User: The target is a GIY-YIG nuclease family protein from Sphingomonadales. The site is a largely helical surface with adjoining loops.

Target sequence: MEKGGWVYIMANRYRGGMYVGVSADLIRRVHRHRTGEGSAHVAERDKTMLVYAERHEEIEQAIVREKRIKRWRREWKFALIEEENPDWRDLWEVWFSKE

Starting nanobody: EVQLVESGGGVVQPGGSLRLSCAASGFTISDYVMYWYRQAAGIERELIASITRRGVINYVDSVKGRFTISRDNSENTMYLQMNSLRAEDTGLYYCAAANLWGDDDDPYWGQGTLVTVSS

Computed backbone of the complex, before any changes:
Amino acid sequence: MEKGGWVYIMANRYRGGMYVGVSADLIRRVHRHRTGEGSAHVAERDKTMLVYAERHEEIEQAIVREKRIKRWRREWKFALIEEENPDWRDLWEVWFSKE
Amino acid sequence: EVQLVESGGGVVQPGGSLRLSCAASGFTISDYVMYWYRQAAGIERELIASITRRGVINYVDSVKGRFTISRDNSENTMYLQMNSLRAEDTGLYYCAAANLWGDDDDPYWGQGTLVTVSS
């Protein structure tokens, strides 16, 4: 029984523009970001790297968390990302790369 | 109960050095991202240095090579070593602590310590 959700951050470059999102289906949502199919807002379209993701057991927890992170100072989002991903590698390429 | 207390500010001549301390009580700094900010008159508070829980350090360009952030988790204290001080470094220096992974997104702030660089 699926109840969980993901909070994630997309970026356009190292310490660049960021988009914070929430989704029950991270892989599908990130794929849409990368291809441009899932974003209607112009400011979101160039943010194609997945730089951060965290899972919550309940989607409502993820929604609350996403709203909090959206209001943070930029340097707090940087620190959140850099704890586990200091080089801002595209996690999609790390997790799903095909040789 | 929770408290951050800055100390070590003072008046120095250009080129001088100061070491600021940020002592924490009521929480353990090792679980937090720690920050130094400064605020000059008429300017918004600006980030100058940060150190994450895993020790990732960042500085703004204007202080790189002159300032060094460090933390001593056993003393529950963060430091800022400031060398080659310039007039533009004058301001009120604050430490802050943020638990970016906790339920409470309100950061802790200190009251600030004044640094004056004048000839």

Expert: All structures and binding effects here are predicted, not measured. Numbering runs sequentially along each chain rather than following an antibody scheme. Each mutant alters the running best binder, and only improvements carry forward.

User: Binder D104, in CDR3, grazes target R68. Does D to Y at position 104 compromise recognition?

Expert: No, predicted recognition is about the same, so the starting design stays. Tyrosine finds no lasting contact, though binder Y37 gains a hydrogen bond to target W76.

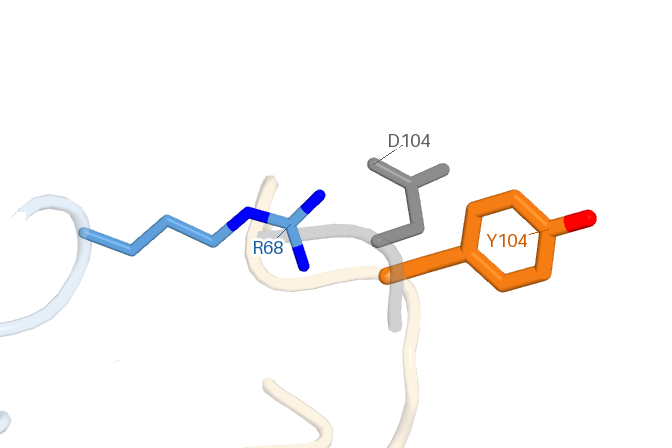
D to Y at position 104 near target R68, with the old side chain gray, the new orange and target residues blue. Each close-up shows one of several predicted models, with close polar atoms joined by dashes; only those that persist from model to model count as bonds in the text.

User: In CDR1, V33 touches target A79, and Y35 target E75 and W76. How does V to M at position 33 with Y to E at 35 compare with the running best?

Expert: It probably underperforms. No reliable pose emerges; methionine may crowd A79, or glutamate may repel E75.

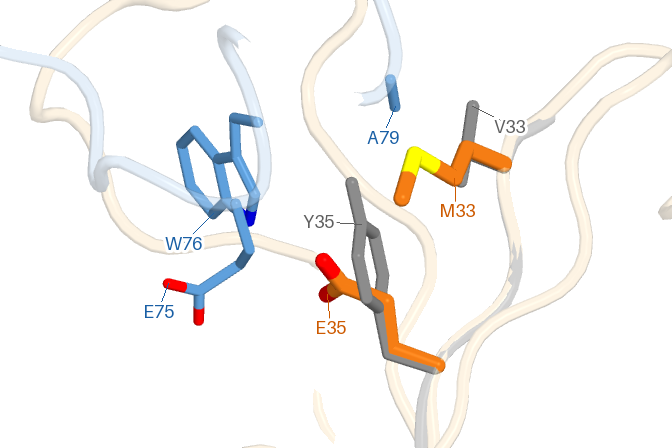
V to M at 33 and Y to E at 35, overlaid on the earlier pose beside target E75, W76 and A79.

User: T52, in CDR2, rests against target A79. Briefly, how does T to L at position 52 change binding?

Expert: It boosts predicted binding and becomes the running best. Leucine reaches target E82 as well as A79, plausibly burying more surface. Binder R54 trades its salt bridge with target E84 for a hydrogen bond to the E83 backbone.

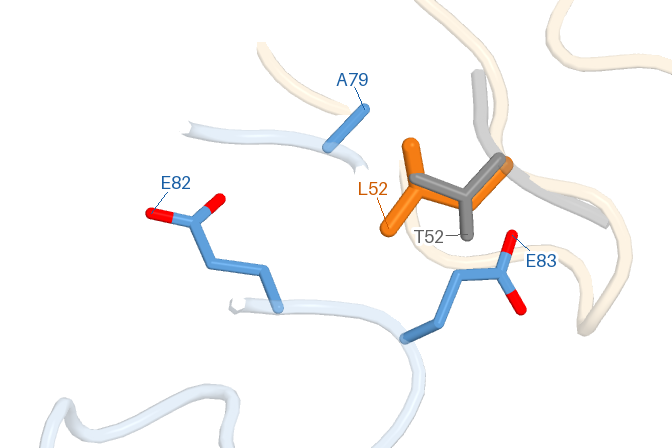
T to L at 52, with target A79, E82 and E83.

User: L100 contacts target R65, W72, W76, A79 and L80, while D105 pairs with target R68. Does L to I at position 100 with D to R at 105 improve or worsen binding?

Expert: Worsens it, in the prediction. The pose is uncertain, but arginine facing R68 may turn attraction into repulsion.

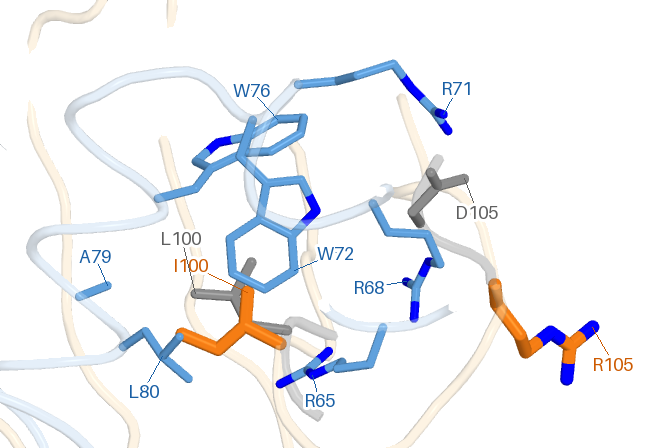
L to I at 100 and D to R at 105, with target R68, W72 and W76.

User: R53 forms a salt bridge with target E83. Does R to Y at position 53 compromise recognition?

Expert: Yes, predicted recognition suffers severely. No dependable pose remains, probably because neutral tyrosine cannot replace the charge pairing.

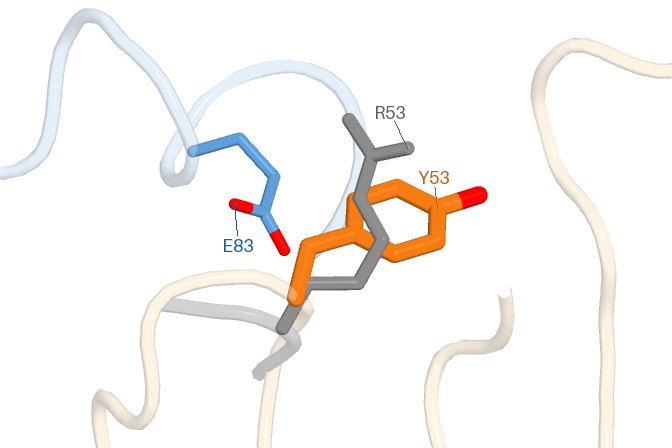
R to Y at 53, with target E83.

User: N58 hydrogen-bonds to target R15, and P107 touches target W76. Evaluate N to R at position 58 with P to E at 107.

Expert: This mutant probably outperforms the running best by far, and replaces it. Despite lying against positively charged R15, R58 forms a salt bridge with target E82 and bonds to the P86 backbone. E107 keeps the W76 contact and pairs with target R73, while binder R54 regains target E84. Better charge matching likely helps, though neither swap is isolated.

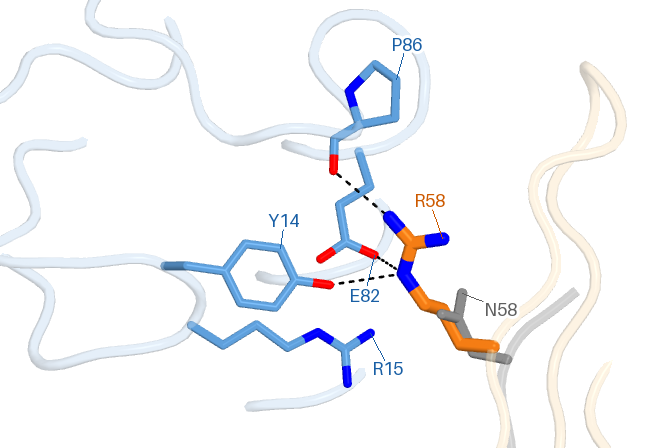
N to R at 58, with target Y14, R15, E82 and P86.

User: R53 pairs with target E83, and E107 with target R73. What does R to N at position 53 with E to Y at 107 do to binding?

Expert: It sharply erodes predicted binding. The mutant has no convincing placement, plausibly because neither salt bridge can form.

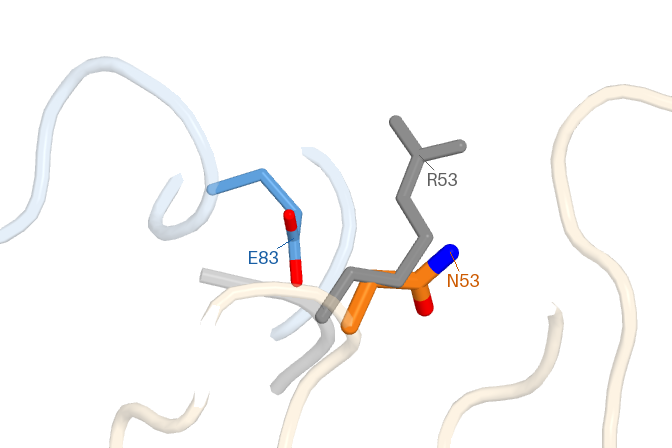
R to N at 53, with target E83.

User: L52 touches target A79, E82 and E83, and D103's backbone bonds to target R68. Does L to I at position 52 with D to S at 103 help or hurt?

Expert: It hurts predicted binding. Serine keeps the backbone bond, but isoleucine loses E83, as do the backbones of binder R53 and R54. Branching closer to the backbone may unsettle CDR2.

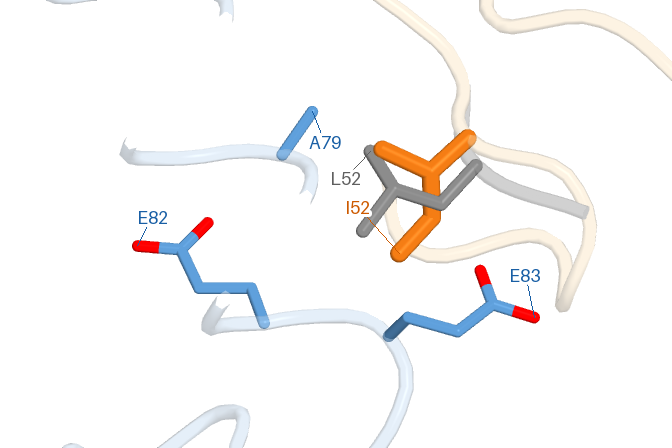
L to I at 52, with target A79, E82 and E83.

User: R53 and R54 pair with target E83 and E84. Does R to L at position 53 with R to N at 54 compromise recognition?

Expert: Yes, heavily, the prediction says. No clear pose emerges, suggesting this acidic patch needs positive partners.

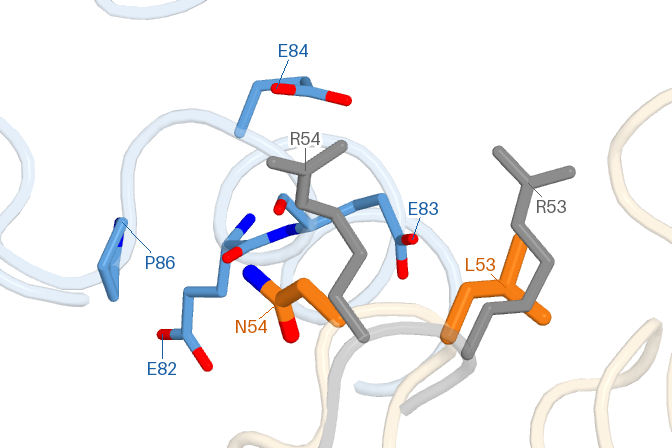
R to L at 53 and R to N at 54, overlaid on the earlier pose beside target E83 and E84.

User: D104's backbone bonds to target R68, while D105 pairs with R68 and touches target W72 and W76. Evaluate D to Y at position 104 with D to V at 105.

Expert: It probably outperforms the running best, and both swaps carry forward. Y104 lies against R68 and hydrogen-bonds to it, while V105 meets both tryptophans. A nonpolar neighbour may suit those rings enough to offset the lost salt bridge. The tyrosine alone looks neutral in the starting design, so valine or the changed context may matter.

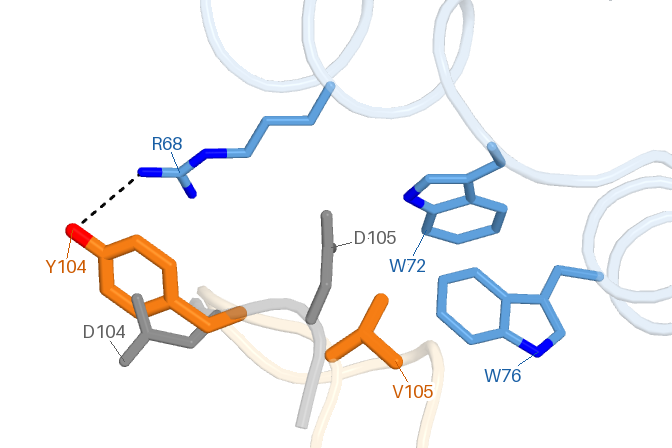
D to Y at 104 and D to V at 105, with target R68, W72 and W76.

User: R58 engages target Y14, R15, E82 and P86, and V105 target W72 and W76. How does R to N at position 58 with V to R at 105 change binding?

Expert: It greatly erodes modelled binding. N58 only brushes R15, and R105 has no stable partner, so both losses may contribute.

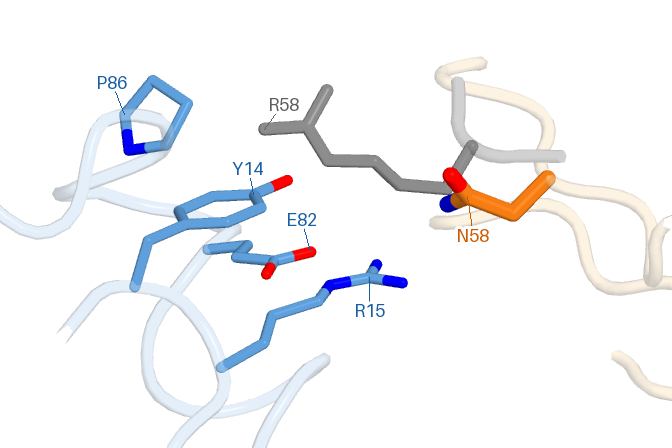
R to N at 58, with target Y14, R15, E82 and P86.

User: R58 pairs with target E82, and Y104 bonds to target R68. Does R to D at position 58 with Y to E at 104 improve or worsen binding?

Expert: Worsens it greatly, as computed. The pose is unresolved; aspartate may repel E82, and glutamate lacks the ring that likely supports R68.

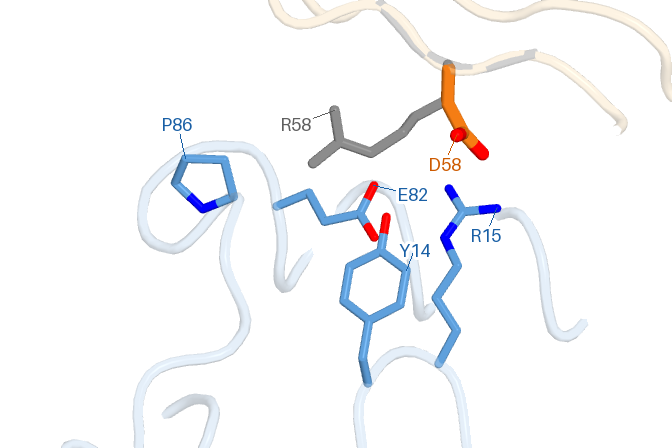
R to D at 58, overlaid on the earlier pose beside target R15 and E82.

User: L52 touches target A79, E82 and E83, and L100 target R65, W72, W76 and A79. Does L to S at position 52 with L to I at 100 compromise recognition?

Expert: Yes, predicted recognition falls steeply. I100 retains hydrophobic contacts but loses the backbone bond to R65. S52 makes no consistent contact, perhaps being too small and polar.

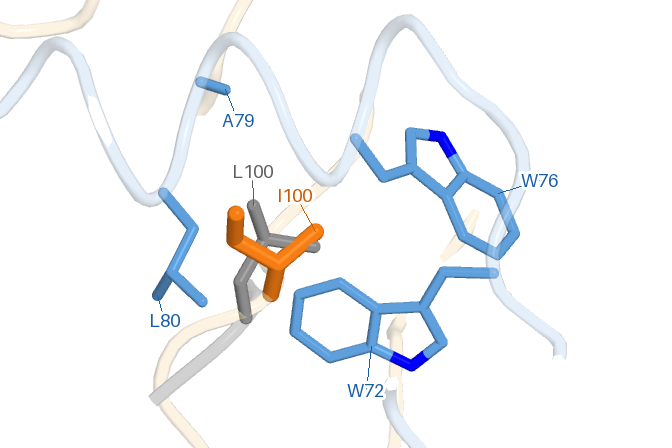
L to I at 100, with target W72, W76, A79 and L80.

User: The backbones of L100 and D103 bond to target R65 and R68, respectively. Evaluate L to I at position 100 with D to P at 103.

Expert: It probably matches the running best, which stays. Both bonds survive, and I100 picks up target L80 as binder W101 loses it. Isoleucine seems tolerable, hinting that its earlier partner swaps drive those losses.

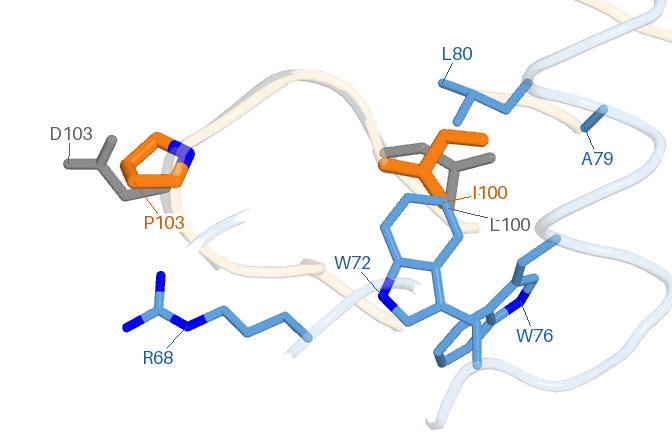
L to I at 100 and D to P at 103, with target R68, W76 and L80.

User: V33 sits against target A79. Briefly, how does V to D at position 33 change binding?

Expert: It strongly erodes predicted binding. Aspartate lands near target E83, likely repelling it, and binder Y35 loses contacts with target W76 and the E75 backbone.

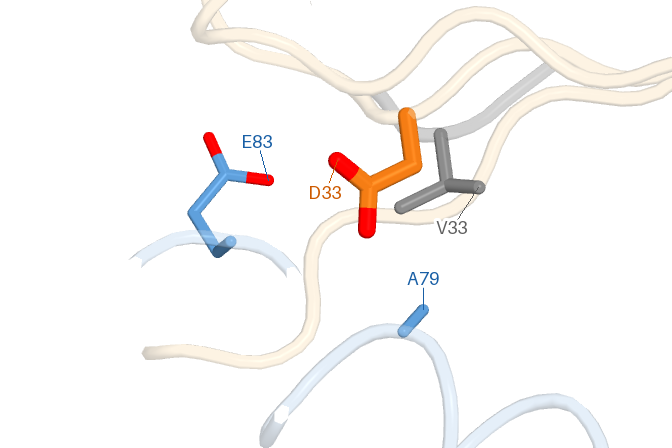
V to D at 33, with target A79 and E83.

User: L100 nestles against target W72, W76 and A79, and W101 against target L80 and E83. Does L to H at position 100 with W to H at 101 help or hurt?

Expert: It hurts predicted binding badly. No trustworthy pose appears; histidines are probably too polar for this largely hydrophobic patch.

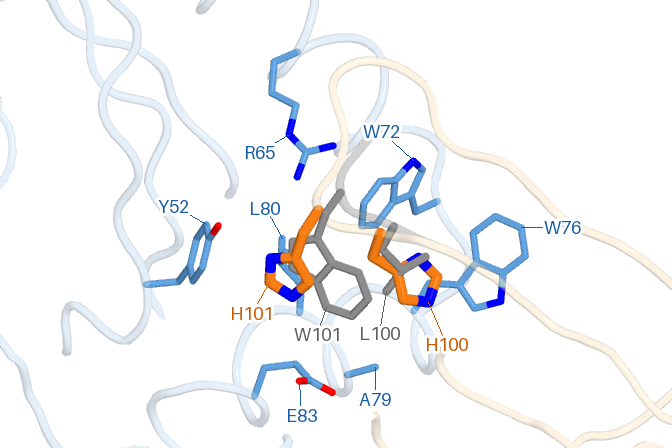
L to H at 100 and W to H at 101, with target W72, W76, L80 and E83.

User: R58 pairs with target E82, and E107 with target R73. Does R to N at position 58 with E to P at 107 compromise recognition?

Expert: Yes, a large loss is predicted. The restored starting residues contact target R15 and W76 but form neither salt bridge, supporting the value of the charged pair.

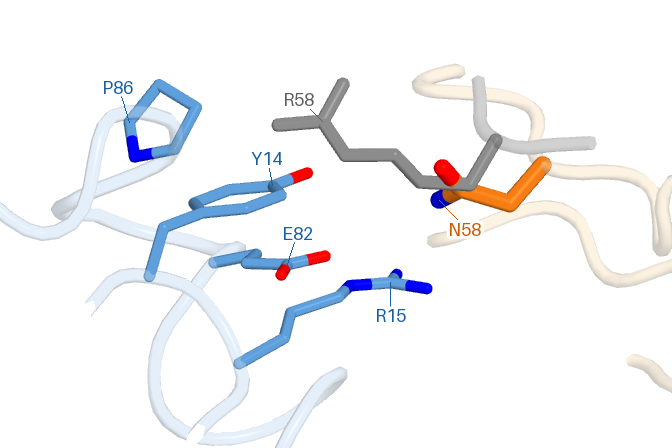
R to N at 58, with target Y14, R15, E82 and P86.

User: G102 just skims target R65. How does G to D at position 102 compare with the running best?

Expert: It probably underperforms. Its backbone gains a hydrogen bond to R65, so the contacts don't explain the decline.

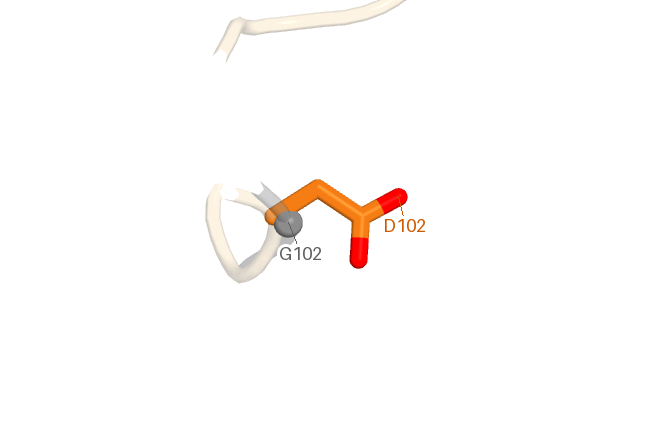
G to D at 102, with no target residue near enough to draw.

User: Y35 lies against target E75 and W76 and bonds to the E75 backbone. What does Y to N at position 35 do to binding?

Expert: It erodes predicted binding. Asparagine holds no lasting contact, presumably lacking the ring's reach, although binder Y37 gains a hydrogen bond to target R73.

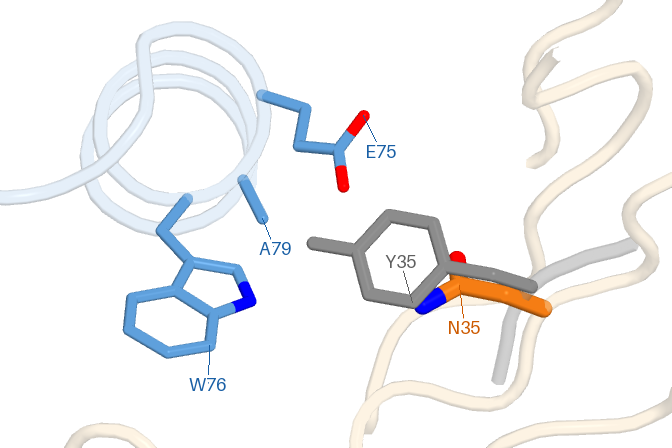
Y to N at 35, with target E75, W76 and A79.

User: Which design is best overall, and what does this target want?

Expert: The best carries T to L at 52, N to R at 58, D to Y at 104, D to V at 105 and P to E at 107. It has a confidently modelled interface and is predicted to bind far better than the start.

Final sequence: EVQLVESGGGVVQPGGSLRLSCAASGFTISDYVMYWYRQAAGIERELIASILRRGVIRYVDSVKGRFTISRDNSENTMYLQMNSLRAEDTGLYYCAAANLWGDYVDEYWGQGTLVTVSS

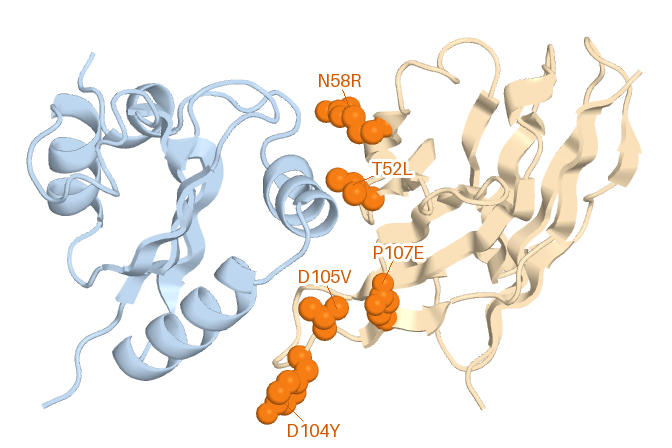
The final complex, with the target pale blue, the binder pale orange and changed side chains as orange spheres.

The predictions favor a hydrophobic centre flanked by matched charges. Against target W72, W76, A79 and L80, they favor aliphatic side chains at binder positions 33, 52, 100 and 105, and aromatic ones at 35 and 101. On one flank, arginines at 53, 54 and 58 meet target E83, E84 and E82. On the other, glutamate at 107 meets target R73, and tyrosine at 104 meets target R68. Several of these preferences rest on paired swaps.

They disfavor acids at binder positions 33, 58 and 102, arginine at 105, small polar residues at 35 or 52, histidines at 100 and 101, and giving up the CDR2 arginines.